The target is a DUF4440 domain-containing protein from Cyanophyceae.

Target sequence: MTLTQTHSNSTQVSALQAEPLVERYFTSFNAGDFDATAALFAADGTLNPPFESPIVGNAAIARYLKAEAEGMQAYPESLEVEKLDAGCRRVVVKGRVKAIVFKVNVAWIFEINENEQIYFVRVKLLASMQELLTLRS

Starting nanobody, numbered sequentially along the chain: QVQLQESGGGLVQSGGSLRLSCAASRNIADMPAMGWYRQAPGNQRELVASIGAFGRIRYVDSVKGRFTISRDIAENTVYLQMNSLNPEDTAVYYCKGGFVEGDDEEEYWGKGTQVTVSS

Structure prediction before any mutation:
């Protein structure tokens, strides 16, 4: 497949399809298959949730997600890719997380190695929408 | 700069109840993470109850079913309702709040309020 077309920064769903590893992250996360989500990380890979200490290693990440992310849905809306040294790349995804009765704007900052494993994900809050959902409940 | 101020502590008999309040100088609707911690003499500060950035509520096992964390956006206050208190709940209780400042996550602590449970 030849990639000759130029895509703008606003490419959303099609840009996610160009990043199959990131697509699998969200598909498995949204299915609640957190063993599959954790398996996308390198053995010593790190997940850094907002306002929490980093979680290191596949087993710890799986345990964390099972305890904390059950019932959440992630909605990626935009994606930007940056090449890094040593064949690594950074993929910044912006979107929303729906959890229980609220939605939150977030950024996922993925760093992916040359072997198509996630070695780092930071989840950052962009803005809080919690008060809107809380008031409705 | 954010200020957190706890109130509602005091001396109470075993089996009694207290309600702790944490007032914030900034709109708590913009405080995605908040919690109550406690520290007894000679111990490390430990989590009691929290509301995470995605709304998940957590309690340490020793307080489950007895304590309830909540918040009231209109009153700009976070609460900890403490029922069926026992002497092992005696500690200084601290409010913690997390805010997003630009690209940074910032955490602030209150000064603490003493809770003493007599047998």
């Amino acid at each position: 497949m030849t990639l000759t077309q130029t895509h703008s920064n606003s490419t959303q769903v099609s840009a996610l399809q160009a990043e199959p590893l990131v697509e699998r992250y969200f598909t498995s996360f949204n299915a609640g298959d957190f063993d599959a989500t954790a398996a996308l990380f390198a053995a010593d890979g790190t997940l850094n949730p907002p306002f929490e200490s980093p979680i290191v290693g596949n087993a710890a990440i799986a345990r964390y997600l099972k305890a904390e992310a059950e019932g959440m849905q992630a909605y990626p809306e935009s994606l930007e890719v940056e090449k890094l040294d040593a064949g690594c790349r950074r993929v910044v995804v912006k979107g929303r997380v729906k959890a229980i009765v609220f939605k939150v704007n977030v950024a996922w900052i993925f760093e992916i190695n040359e072997n198509e494993q996630i070695y780092f994900v930071r989840v950052k809050l962009l803005a809080s929408m919690q008060e809107l959902l809380t008031l409705r409940s | 700069q954010v200020q957190l101020q706890e109130s509602g502590g005091g001396l109470v008999q075993s089996g009694g109840s207290l309600r702790l309040s944490c007032a914030a100088s900034r709109n708590i609707a913009d405080m995605p993470a908040m919690g109550w911690y406690r520290q007894a003499p000679g111990n490390q500060r430990e989590l009691v109850a929290s509301i995470g950035a995605f709304g998940r509520i957590r309690y340490v096992d020793s307080v489950k079913g007895r304590f309830t964390i909540s918040r009231d956006i209109a009153e700009n206050t976070v609460y900890l309702q403490m029922n069926s208190l026992n002497p092992e709940d005696t500690a200084v209780y601290y409010c913690k709040g997390g805010f997003v400042e630009g690209d940074d996550e910032e955490e602030y602590w209150g000064k603490g309020t003493q809770v003493t449970v007599s047998s």

Every structure and every verdict on binding here comes from computation rather than experiment.

## Mutant 1: CDR2 and CDR3

Ala53Ser/Glu101Asp was predicted to bind more weakly than the starting nanobody. In CDR2, Ala53 had rested against target Pro50 and Leu125, whereas serine kept only Pro50. Position 101 made no lasting contact with either side chain. The nanobody shifted on the target, and its Glu105 gained a salt bridge to Arg122, evidently without offsetting the cost. The starting design remained the incumbent.

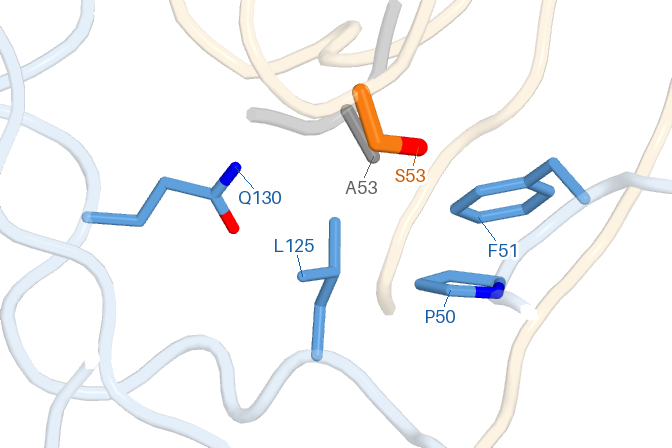
Ala53Ser near target Pro50, Phe51 and Leu125, with the old side chain gray, the new one orange and target residues blue. The close-ups each come from a single predicted structure, whose polar contacts are dashed; the text follows the consensus of the predictions, so the two can differ.

## Mutant 2: Positions 53 and 105

With Ala53Gln/Glu105Leu, predicted affinity decreased sharply, and the swaps were dropped. The model could not place this nanobody reliably. Its Glu105 had lain against target Pro50 and Phe51 and hydrogen-bonded to the Phe51 backbone. A leucine side chain cannot make such a bond, and glutamine may have crowded the space that alanine occupied.

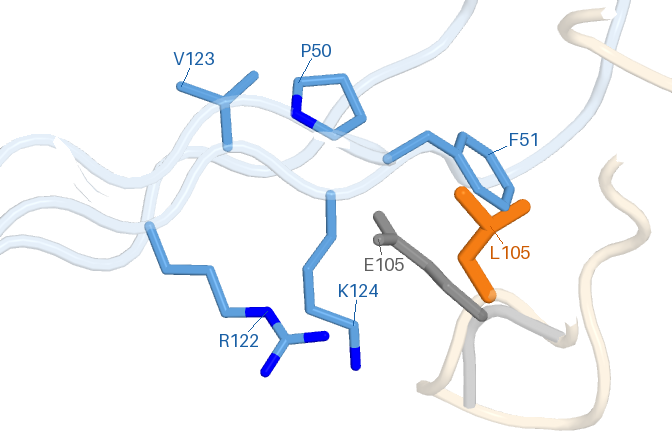
Glu105Leu laid onto the earlier pose, near target Pro50, Phe51 and Arg122.

## Mutant 3: Moving a proline

Pro32Ala/Ala33Pro/Ala53Ser was predicted to improve binding and became the incumbent. In CDR1, Ala32 only grazed target Phe51 and Leu125, which Pro32 had pressed against, while Pro33 preserved the Phe51 contact. Ser53 now sat against Leu125 alone. Nanobody Ile51 gained a contact with target Phe102, and nanobody Arg58 lost its salt bridge to Glu52.

Proline stacks well on aromatic rings and restricts the backbone, so moving it may have seated the loop better. Ser53 had also appeared in a losing mutant, and no single swap could be credited.

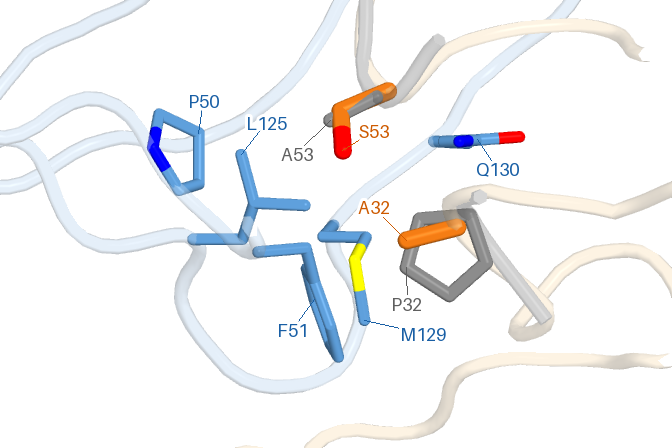
Ala53Ser and Pro32Ala beside target Pro50, Phe51, Leu125 and Met129.

## Mutant 4: Three acidic residues

Asp30Glu/Asp103Gly/Glu105Asp was much less likely to bind, by the model, and was set aside. No dependable complex emerged. Nanobody Asp103 had held target Lys124 through a backbone hydrogen bond and a salt bridge, and glycine removed the charge. Aspartate at 105 kept its charge but may have been too short to reach the target's Phe51 backbone. Asp30 had only brushed the target.

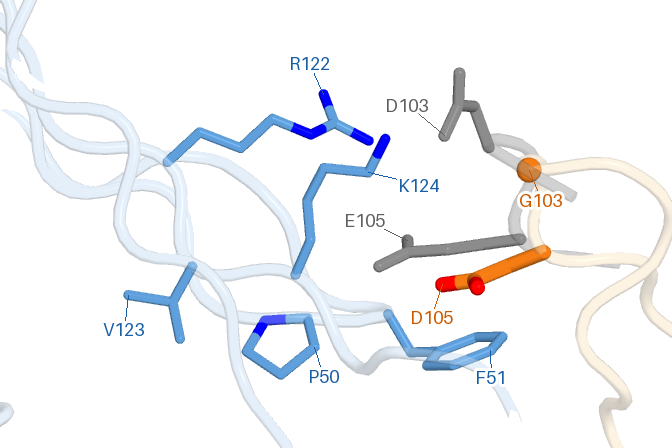
Glu105Asp and Asp103Gly laid onto the earlier pose, near target Phe51, Arg122 and Lys124.

## Mutant 5: The end of CDR3

Predicted affinity increased with Glu106Leu/Glu107Leu, and both swaps were carried forward. The contacts were unchanged, with 106 skimming target Phe51 and 107 leaning on it. The likely difference was chemical: leucine is a better neighbor for a phenyl ring than a carboxylate, which is costly to shield from water.

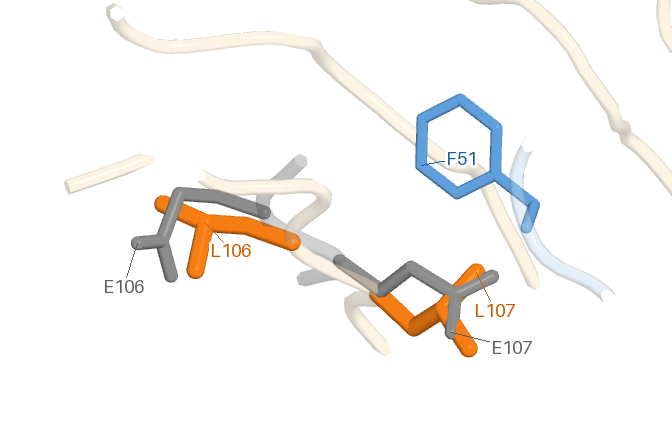
Glu107Leu and Glu106Leu next to target Phe51.

## Mutant 6: Positions 58, 99 and 105

Arg58His/Phe99Val/Glu105Met was predicted to be very harmful, so the incumbent stood. With no trustworthy pose, only the old contacts offered clues. Nanobody Arg58 had formed a salt bridge with target Glu68, which a shorter, mostly neutral histidine would struggle to replace. Methionine lacked the Glu105 carboxylate that faced the target's Phe51 backbone. Phe99 had been only marginally involved.

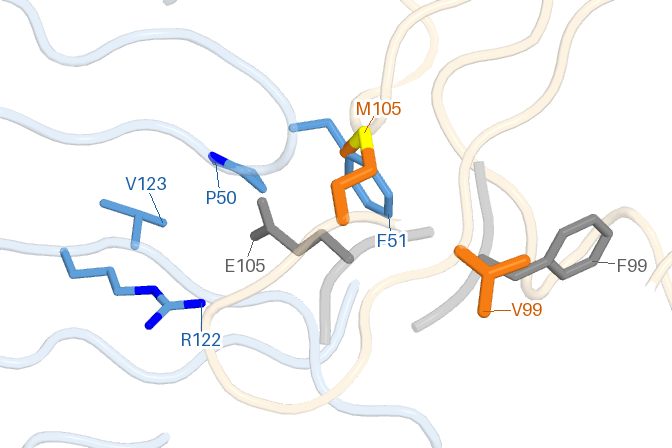
Glu105Met and Phe99Val laid onto the earlier pose, near target Pro50 and Phe51.

## Mutant 7: Glycine in, glycine out

Pro33Gly/Gly55Leu/Leu106Met was predicted to impair binding severely and was discarded. Its placement was uncertain. Glycine at 33 removed the ring that had met target Phe51 and probably loosened CDR1. Gly55 had just reached target Phe102, and leucine there may have clashed or strained the CDR2 turn. The swap at 106 was conservative and peripheral.

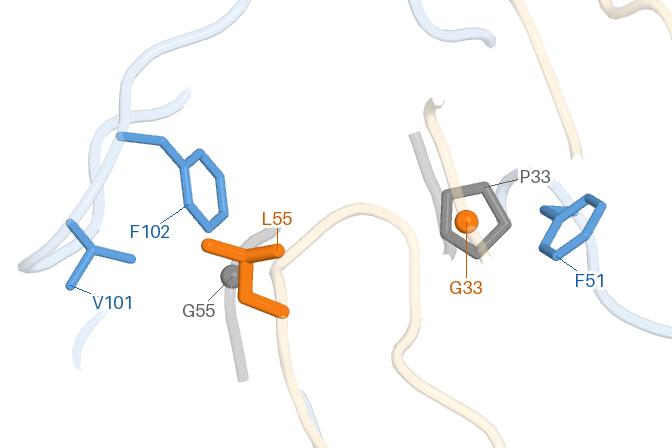
Gly55Leu and Pro33Gly with target Phe51, Val101 and Phe102.

## Mutant 8: Positions 54, 56 and 103

For Phe54Arg/Arg56His/Asp103Glu, predicted affinity fell steeply, leaving the incumbent in place. The model found no convincing arrangement. Nanobody Phe54 had filled a hydrophobic pocket formed by target Pro50, Met72, Val97, Val104, Val106 and Leu125, so putting a charge there was the obvious suspect. The other swaps may have disturbed Arg56's hydrogen bond to the target's Ala67 backbone and Asp103's links to Arg122 and Lys124.

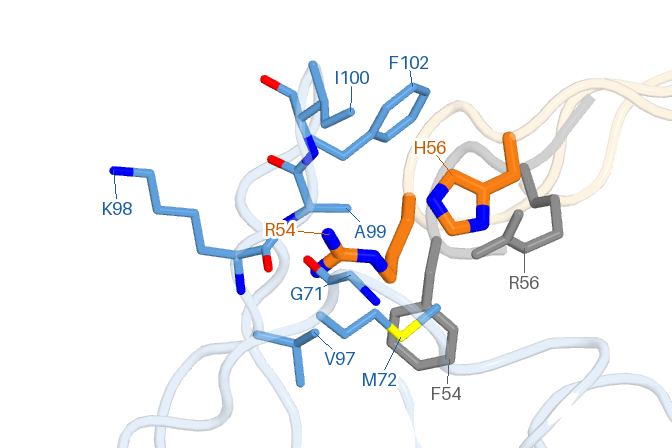
Phe54Arg and Arg56His laid onto the earlier pose, near target Met72, Val97 and Phe102.

## Mutant 9: CDR1 and CDR2

Pro33Trp/Arg56Leu was predicted to bind far more weakly and was not kept. Trp33 contacted target Phe51 and hydrogen-bonded to Glu52, while Leu56 lay against Ala67 and Glu68 without arginine's hydrogen bond. The nanobody moved, its Arg58 traded target Glu68 for Glu52, and its Asp103 lost the salt bridge to Lys124. The bulky indole may have won local contacts at the expense of the overall fit.

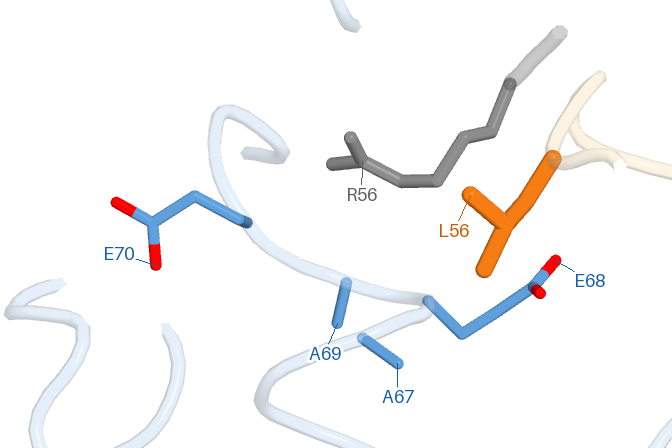
Arg56Leu beside target Ala67 and Glu68.

## Mutant 10: Positions 106 and 107

Leu106Asp/Leu107Phe was predicted to be harmless but no help, and the leucines stayed. Asp106 still skimmed target Phe51 and Phe107 still leaned on it, although nanobody Arg56 lost its hydrogen bond to Ala67. Tolerance of an acid at 106 suggested that the earlier gain owed more to 107, though opposing effects could have canceled here.

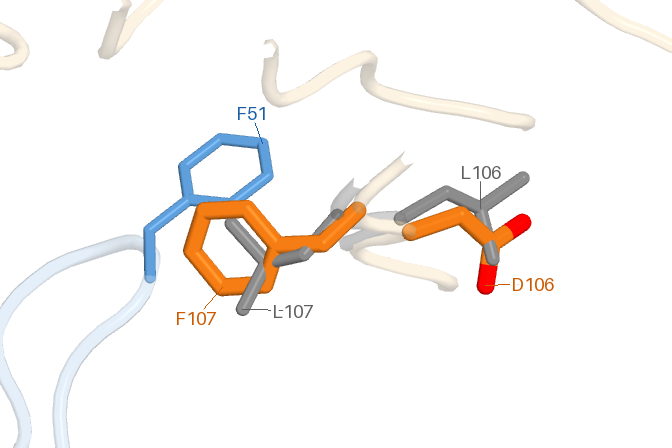
Leu107Phe and Leu106Asp next to target Phe51.

## Mutant 11: Positions 53, 56 and 107

The model made Ser53Asp/Arg56Tyr/Leu107Val far less likely to bind, and it was rejected. No reliable pose was obtained. Aspartate put a charge where serine had touched target Leu125, a plausible penalty. Tyrosine removed the arginine that had bonded to the target's Ala67 backbone, and valine offered Phe51 less reach than leucine.

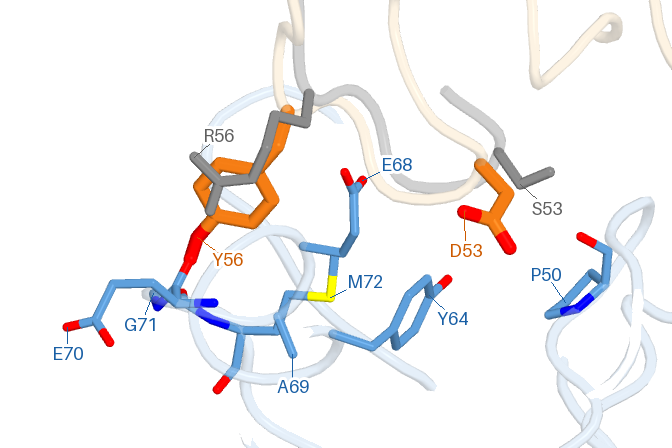
Arg56Tyr and Ser53Asp near target Pro50, Tyr64 and Glu68.

## Mutant 12: Positions 30, 33 and 58

Asp30Phe/Pro33Val/Arg58Gln brought a large decrease in predicted affinity and went no further. Phe30 made no stable contact, and Val33 still met target Phe51. The clearest loss was at 58, where neutral glutamine gave up the salt bridge to target Glu68 and found no other partner. Losing proline's rigidity may also have mattered.

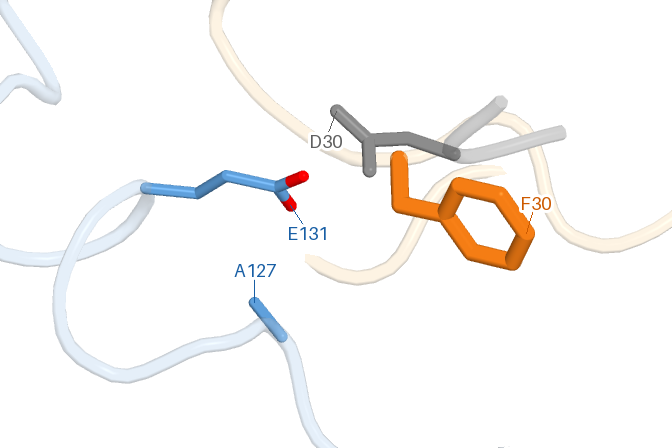
Asp30Phe near target Ala127 and Glu131.

## Mutant 13: CDR1 and CDR3

Asp30Glu/Met34Ala/Leu107Trp was predicted to be helpful and became the incumbent. Neither Glu30 nor Ala34 engaged the target steadily, whereas Trp107 lay against target Phe51, as leucine had. The broader indole may have covered that ring better, though indirect effects from CDR1 could not be excluded. In this complex, nanobody Arg56 formed both a salt bridge and a backbone hydrogen bond with target Glu68.

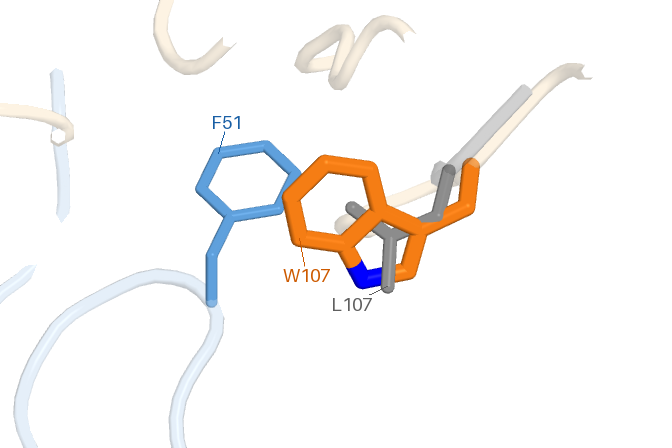
Leu107Trp against target Phe51.

## Mutant 14: Positions 54, 56 and 99

Phe54Leu/Arg56Lys/Phe99Tyr was predicted to bind much more weakly, so nothing was carried forward. Leu54 retained only Met72 from the target's pocket, and nanobody Ser53 came away from Leu125. Lys56 bonded to the target's Ala67 backbone but lacked the Glu68 salt bridge, while Tyr99 stayed peripheral. Preserving hydrophobicity and charge was apparently not enough without the original shapes.

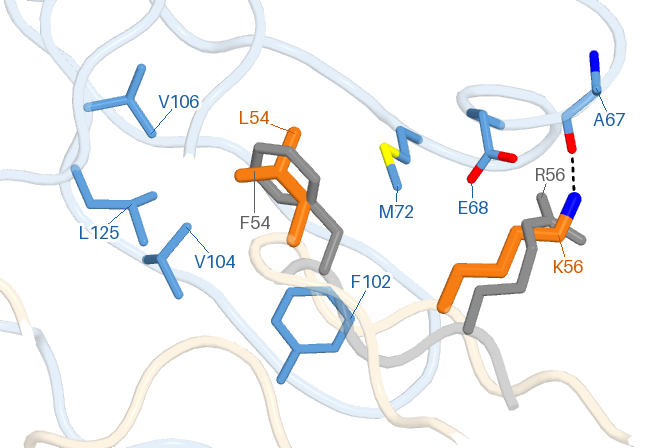
Phe54Leu and Arg56Lys among target Ala67, Glu68, Met72, Val104 and Leu125.

## Mutant 15: Aromatics in CDR2

Phe54Trp/Arg56Tyr was predicted to impair binding greatly, and the incumbent stayed. Trp54 kept phenylalanine's pocket contacts and added target Val123, but nanobody Ser53 again lost Leu125. Tyr56 rested on target Glu68 with neither the salt bridge nor the hydrogen bond. Those polar losses could explain the result, though tryptophan may also have been too large.

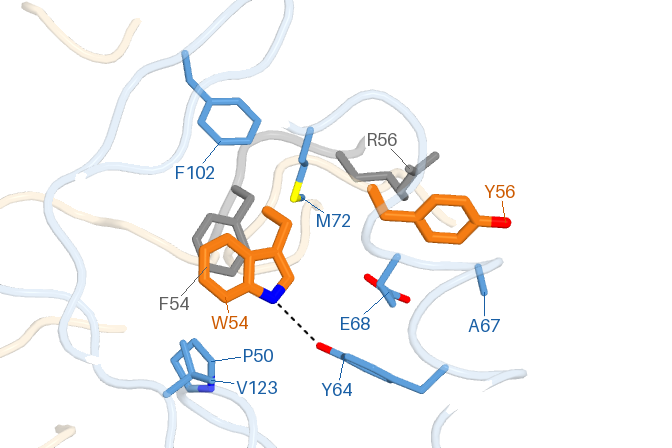
Phe54Trp and Arg56Tyr among target Pro50, Glu68, Met72 and Val123.

## What the predictions favor

Mutant 13 was the best design overall, predicted to bind far more tightly than the start. It had a confidently modelled interface and carried Asp30Glu/Pro32Ala/Ala33Pro/Met34Ala/Ala53Ser/Glu106Leu/Glu107Trp.

Its sequence: QVQLQESGGGLVQSGGSLRLSCAASRNIAEMAPAGWYRQAPGNQRELVASIGSFGRIRYVDSVKGRFTISRDIAENTVYLQMNSLNPEDTAVYYCKGGFVEGDDELWYWGKGTQVTVSS

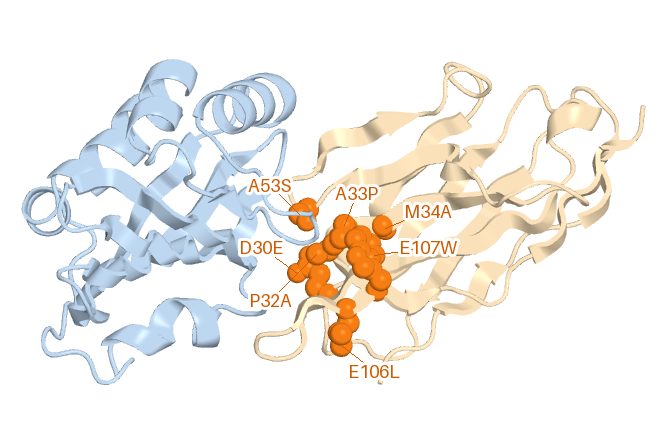
The final complex, with the target pale blue, the nanobody pale orange and side chains that differ from the start as orange spheres.

Because swaps always came in groups, preferences at single positions remain inferences. The predictions favor Phe54 in the target's hydrophobic pocket, with a small, uncharged residue at 53 beside Pro50 and Leu125. They favor surrounding target Phe51 with nanobody Pro33, Val100 and a large hydrophobic residue at 107, tryptophan in the best design. The favored polar anchors are Arg56 and Arg58 on target Glu68, Asp103 on Arg122 and Lys124, and Glu105 on the Phe51 backbone.

Nanobody positions 30 and 106 appear more tolerant. The predictions argue against charge or a different size at 54, bulk or charge at 53, and replacing Pro33 or the polar anchors, even with similar side chains.